# Side-chain substitutions in a minibinder for 3-dehydroquinate dehydratase

Target, bacterial 3-dehydroquinate dehydratase: MRILVLHGPNLNLLGRREPELYGLVDLATIDAMLQRAGQRLGIAVDCVQSNHEGQLIDAIQSAIGRCDGIVINPGGLSHSSVSLRDALAAGPPALEVHLSNIHAREPFRQRSLTAGACLGGVYGLGAAGYVLALEGLVARLRDAGKA

Starting binder: MSYKVEPVDNPEEAAKAVEKYYKEKGIEPIFPYEILLRMIELAKDRPFVLLMNRKKDDPEDKPFLVVFYYEDGKIVPAFLENKEEFNELVRERR

In silico complex, binder last:
Amino acid sequence: MRILVLHGPNLNLLGRREPELYGLVDLATIDAMLQRAGQRLGIAVDCVQSNHEGQLIDAIQSAIGRCDGIVINPGGLSHSSVSLRDALAAGPPALEVHLSNIHAREPFRQRSLTAGACLGGVYGLGAAGYVLALEGLVARLRDAGKA
Amino acid sequence: MSYKVEPVDNPEEAAKAVEKYYKEKGIEPIFPYEILLRMIELAKDRPFVLLMNRKKDDPEDKPFLVVFYYEDGKIVPAFLENKEEFNELVRERR
């Protein structure tokens, strides 16, 4: 089993801005947490960050037939990118993650265009949200294999 | 119809309430009990949201939302069927 983890625009700045919203954990620490979780679960985890919508779309497309699932934090693209939504809809099963509770923020952040193309989402658990989304997705995929 | 569950004292009761809600609504959960329990335990006092799209529907604006928040040190799992109810709940808790 192989899971692709995608970090959208500006997530490479974690640990340097708005610690009240995102905490102090940087992206390298999140990726390390995900790799350790992958080892515990007996799966391969690929982590990719991009500030570029097209690169995220290409990564999702390259995951078709190669990865069993996606965990994605689309960053601000959640609220604006129909193209990313369409890529997610064509790609492997996905879960959306945001570190903060986007549903309690500015009105333009409360609408996620990408969430509808996913199985669902986890919001407001900080860095742990990634790991728990990964574990939940893996459990869901293993249960579907038993049917 | 969305509804609130009465505040509970511990994460296990909250997770069981969510499982009961899923069963009553015929919802296929994304997160099994053990993972849901860990989410509740790790959140401590922080509110968090789980969103689940309907399995048969187009990804329309009617996901199932489970909001966990805290009231007087007790856990409240709230089951919401639209974001308007969620936005009202969050405004009242600010």

Every structure here is predicted and every effect rests on a computed score for the interface, so nothing has been measured.

## Round 1

What happens when the starting binder, the first parent, receives L51Y in its first strand and K83A in its third helix?

Result: The pair is level with the parent by the score and is not kept. Y51 retains leucine's contacts, reaches target A115 and adds a hydrogen bond to the backbone of target G120. A83 gives up lysine's hydrogen bonds to target H103 and Q110. A gain may offset a loss, or neither may matter much.

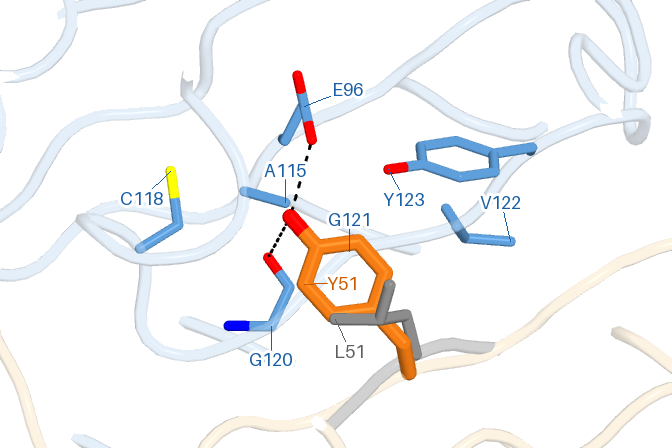
Binder L51Y near target A115, G120, G121 and Y123, with the old side chain gray, the new one orange and target residues blue. Dashes in these pictures mark polar contacts in a single prediction; a bond that most other predictions lack is treated as absent in the text.

## Round 2

How does the binder fare with N53A in the first strand and K83Y in the third helix?

Result: It outperforms the parent in silico, and both substitutions are carried forward. A53 loses asparagine's hydrogen bonds to target A115, C118 and L119, and only grazes L119. Y83 trades lysine's hydrogen bonds for contact with target H103 and R111, where a broad ring may sit better than a flexible chain. Binder L42 also meets target L125, and binder F48 hydrogen-bonds to target N101. Neither substitution can be credited alone.

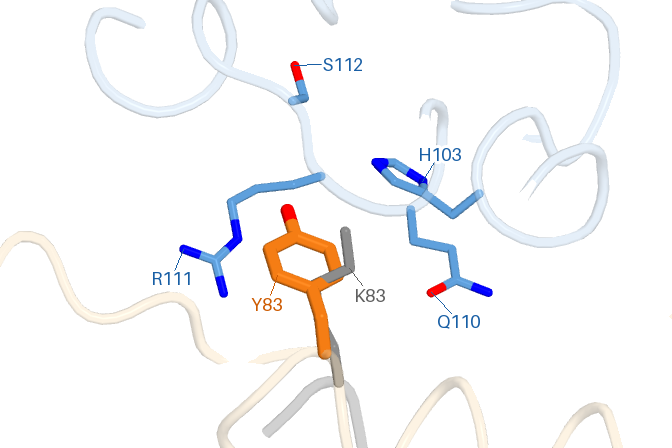
Binder K83Y beside target H103, Q110, R111 and S112.

## Round 3

What is the effect of R54K, which exchanges one positive side chain for another in a binder loop?

Result: The substitution is computed to be neutral, so the parent stays. Like arginine, lysine lies against target G116, and it adds a hydrogen bond to that residue's backbone. Binder D61 also reaches G116. These extra contacts bring no evident benefit, perhaps because the two side chains are so similar.

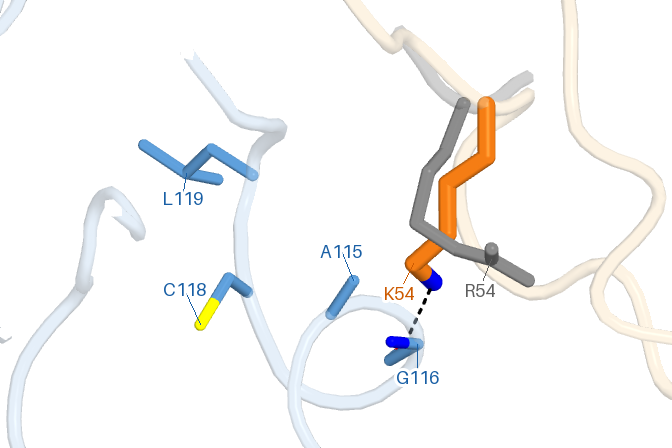
Binder R54K near target A115, G116, C118 and L119.

## Round 4

What follows from combining I30V in a binder loop with N87D in the third helix?

Result: Little change in affinity is expected, and the pair is set aside. Valine, one carbon smaller, still touches target L95 and G120 but no longer L119. D87 loses asparagine's hydrogen bond to target Q110, and binder L42 parts from target L125. These contacts appear dispensable in this parent.

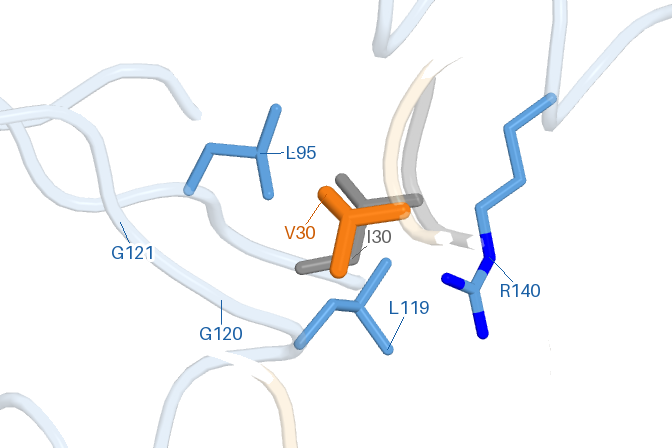
Binder I30V near target L95, L119 and G120.

## Round 5

How does the design respond when two loop arginines are replaced through R54Q and R94N?

Result: By the score, it is neither superior nor inferior, and the parent is retained. Q54 touches target G116 as arginine does, suggesting that this contact needs no positive charge. The shorter N94 loses arginine's hydrogen bond to the backbone of target A104, and binder M52 leaves target G120, with no apparent net cost.

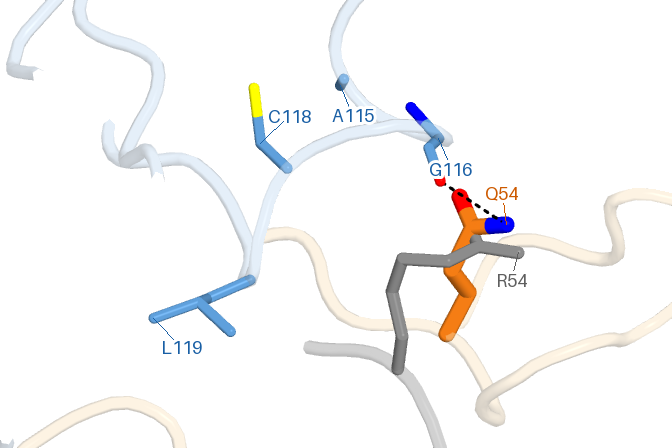
Binder R54Q near target A115 and G116.

## Round 6

What comes of placing R54Y in the loop together with F86E in the third helix?

Result: The variant matches the parent in silico and is not adopted. The Y54 ring covers target A115 as well as G116, while E86 touches target H103 as phenylalanine does. Elsewhere, binder M52 exchanges target A115 for Y123, binder R94 gains contact with target A104, and binder I30 loses target L95 and L119. With two substitutions and this much rearrangement, opposing effects could be hidden.

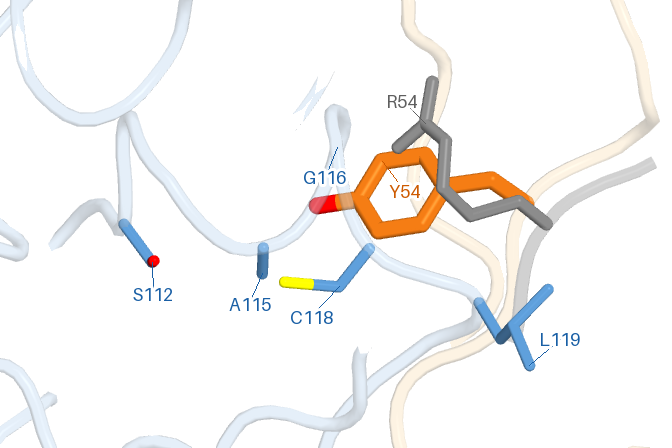
Binder R54Y near target S112, A115 and G116.

## Round 7

What does N87D in the third helix do by itself?

Result: It is computed to make little difference, and N87 stays. Aspartate lacks asparagine's amide hydrogen-bond donor and keeps no stable contact with target Q110 or any other target residue. The bond to Q110 therefore seems to contribute little. Read alongside round 4, this suggests that I30V is also close to neutral.

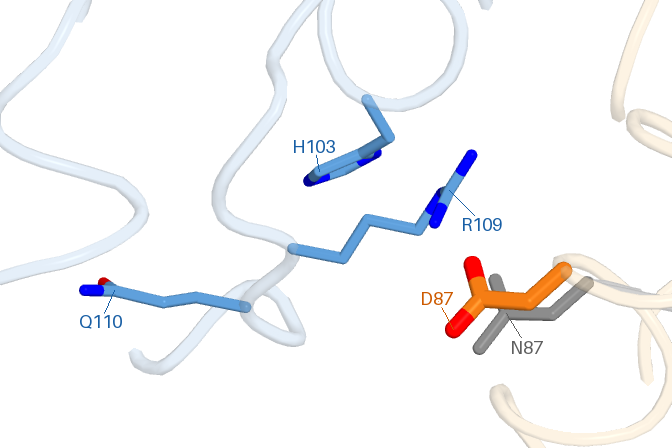
Binder N87D near target H103, R109 and Q110.

## Round 8

What happens when E28R reverses a charge in a binder loop?

Result: Predicted affinity is about the same, so E28 remains. Glutamate forms a salt bridge with target R140, whereas R28 sets a like charge against it. Binder I30 also loses target G120, and binder F48 loses target N101. The contacts do not explain this tolerance, though water can screen charges and long side chains can bend apart.

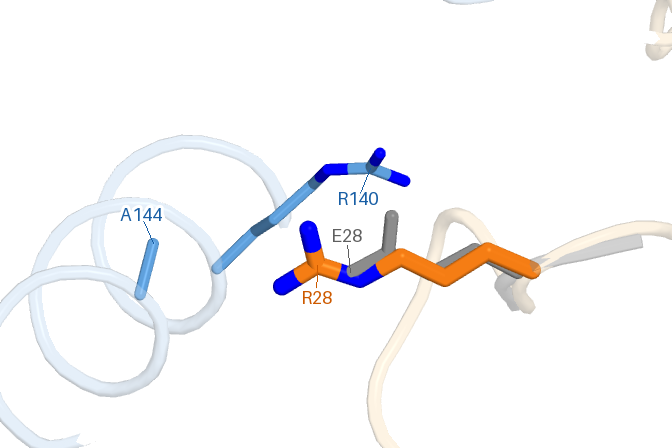
Binder E28R near target R140 and A144.

## Round 9

How does the loop substitution I30V perform when paired with F86Y in the third helix?

Result: This design is superior by the score and becomes the parent, with both substitutions. Of isoleucine's partners, target L95, L119 and G120, V30 keeps only G120. Y86 rests against target H103 just as phenylalanine does, so the contacts leave the gain unexplained. The apparent neutrality of I30V earlier hints at a role for the tyrosine, but F86Y is never tested alone.

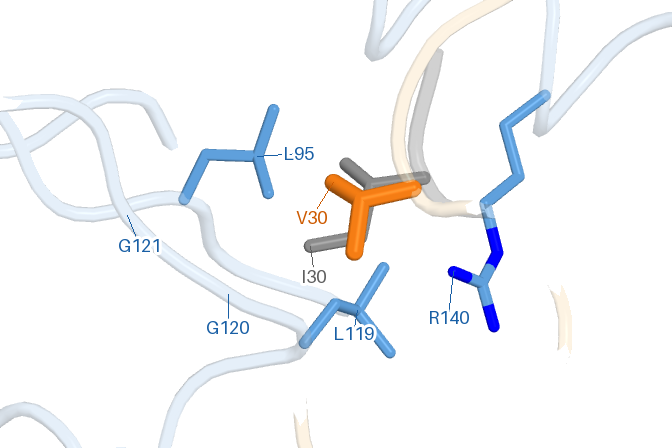
Binder I30V near target L95, L119, G120 and G121.

## Round 10

What is the outcome of P32S in a binder loop combined with V49R in the first strand?

Result: The variant underperforms by a wide margin in silico and is discarded. S32 loses proline's contacts with target G136 and A139. R49 abandons valine's nonpolar contact with target L125 and merely brushes N101. Binder I35 and L51 also lose target L132 and V122, respectively, and new hydrogen bonds from binder Y86 to target N101 and H103 do not compensate. Polar side chains probably suit this hydrophobic surface poorly, and losing proline may loosen the loop, but the two effects cannot be separated.

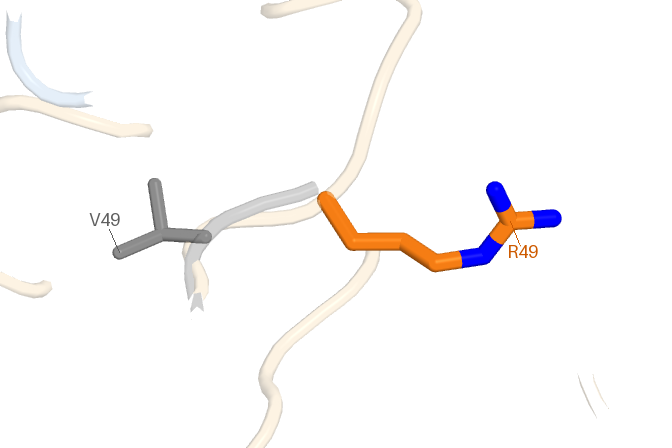
Binder V49R with the old binder laid onto the new pose, and no target residue close enough to be drawn.

## Round 11

How do F48L, just before the first strand, and V90R, in the third helix, affect the design?

Result: Together they are computed to be about neutral, and neither is kept. L48 preserves the contact with target N101 and hydrogen-bonds to it through the binder's backbone, which requires no aromatic ring. V90 has no consistent target partner in the parent, while the longer R90 reaches target H103 and bonds to the backbone of A104. Binder L42 loses target L125. Added hydrogen bonds again fail to yield a net gain.

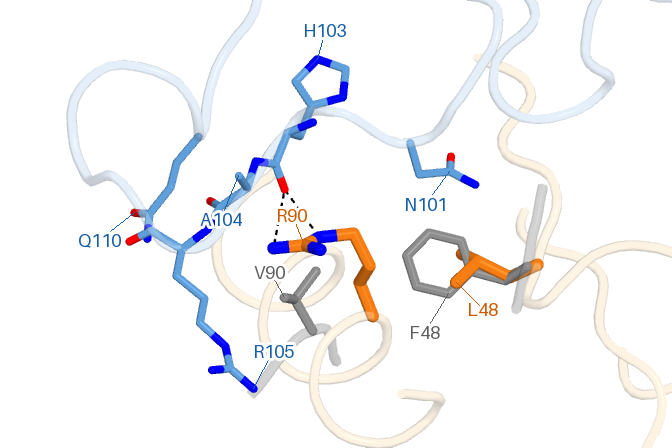
Binder F48L and V90R near target N101, H103, A104 and R105.

## Round 12

What does Y83N do in the binder's third helix?

Result: It is expected to reduce affinity, so Y83 is retained. In the parent, tyrosine lightly touches target Q110, R111 and S112. Asparagine replaces this with a hydrogen bond to the Q110 backbone, while binder N87 loses contact with Q110. Broad, light coverage may be worth more here than one polar bond. Since K83A is tolerated alongside L51Y in round 1, the value of size may depend on the surrounding design.

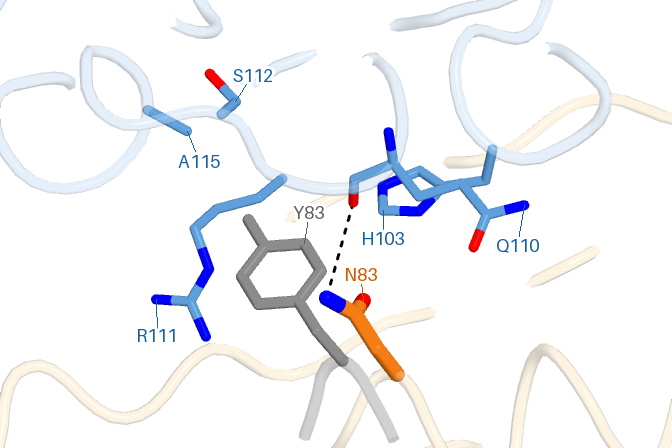
Binder Y83N near target Q110, R111 and S112.

## Round 13

What is the consequence of R46E, a charge reversal in the loop before the first strand?

Result: The substitution is computed to be unfavorable and is dropped. R46 lies against target L125 and hydrogen-bonds to its backbone. E46 does neither, only skimming target G124, and binder F48 loses target N101. The likely reason is that glutamate is shorter and cannot donate a hydrogen bond to a backbone carbonyl as arginine can.

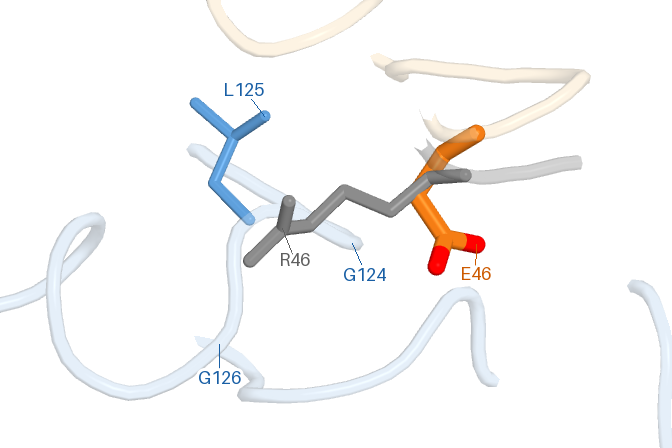
Binder R46E beside target G124, L125 and G126.

## Round 14

How does the binder fare with F31P in a loop and L50F in the first strand?

Result: It is far inferior by the score, and the parent stands. The variant has no reliably predicted binding arrangement, so only the old contacts offer clues. F31 sits against target L95, V122 and G136, and L50 both touches target Y123 and pairs with its backbone. Proline would remove a large hydrophobic ring and constrain the loop, while phenylalanine might crowd the strand pairing. Either or both could be responsible.

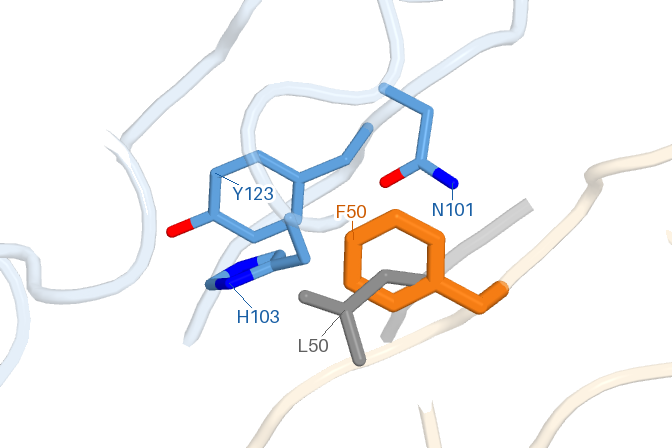
Binder L50F near target N101, H103 and Y123.

## Round 15

What happens when R54F puts a nonpolar ring into the loop after the first strand?

Result: The substitution is expected to enhance affinity and is kept. F54 gives up arginine's hydrogen bond to the backbone of target G116 but covers both A115 and G116. Binder V30, M52 and Y83 gain contact with target L119, Y123 and Q110, respectively, while binder P32, L42 and M52 lose target A139, L125 and A115.

Alanine and glycine leave a shallow surface that plausibly suits a flat ring, consistent with lysine and glutamine offering no gain. Tyrosine covers the same residues in round 6 without a benefit, but it carries a hydroxyl and comes with F86E in an earlier parent.

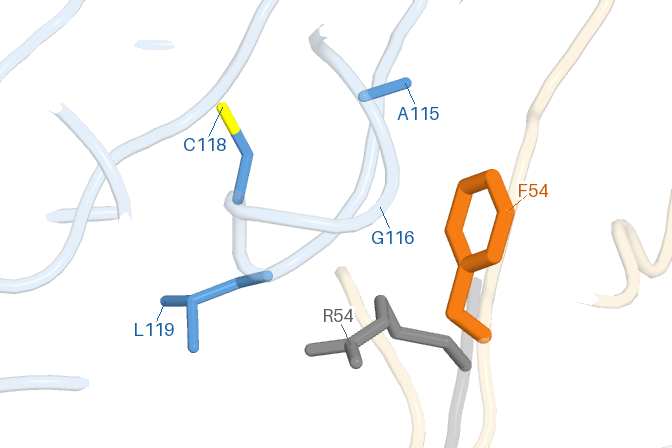
Binder R54F beside target A115, G116, C118 and L119.

## What this target wants from a binder

The best design carries I30V, N53A, R54F, K83Y and F86Y. It is far superior to the start by the score, and its interface is predicted with confidence.

Final binder: MSYKVEPVDNPEEAAKAVEKYYKEKGIEPVFPYEILLRMIELAKDRPFVLLMAFKKDDPEDKPFLVVFYYEDGKIVPAFLENYEEYNELVRERR

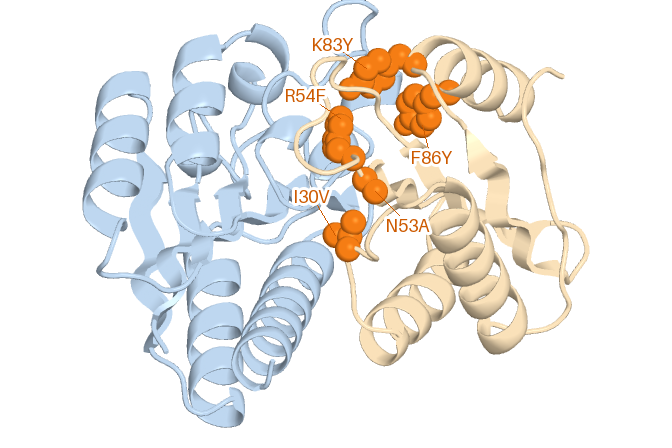
The final complex, with the target pale blue, the binder pale orange and the side chains that differ from the start as orange spheres.

The predictions favor a binder strand paired with the target's strand, flanked by hydrophobic side chains. In the final model, binder L50 and M52 form backbone hydrogen bonds with target Y123 and G121, roles held by V49 and L51 at the start. Binder F31, P32, I35, M39, V49 and L51 cover the surface formed by target L95, V122, L125, L132 and G136, although none is tested alone.

Around this core, the predictions favor phenylalanine at binder position 54 over target A115 and G116, tyrosine at 83 along target Q110 to S112, and arginine at 46 bonding to the backbone of target L125. Y86, against target H103 and A104, is supported only jointly with V30. The salt bridge from binder E28 and the hydrogen bonds from binder N87 and R94 appear less important.

The predictions argue against glutamate at binder position 46, asparagine at 83, and the pairs P32S with V49R and F31P with L50F. Overall, they favor preserving the nonpolar core and covering shallow target surfaces over simply adding hydrogen bonds.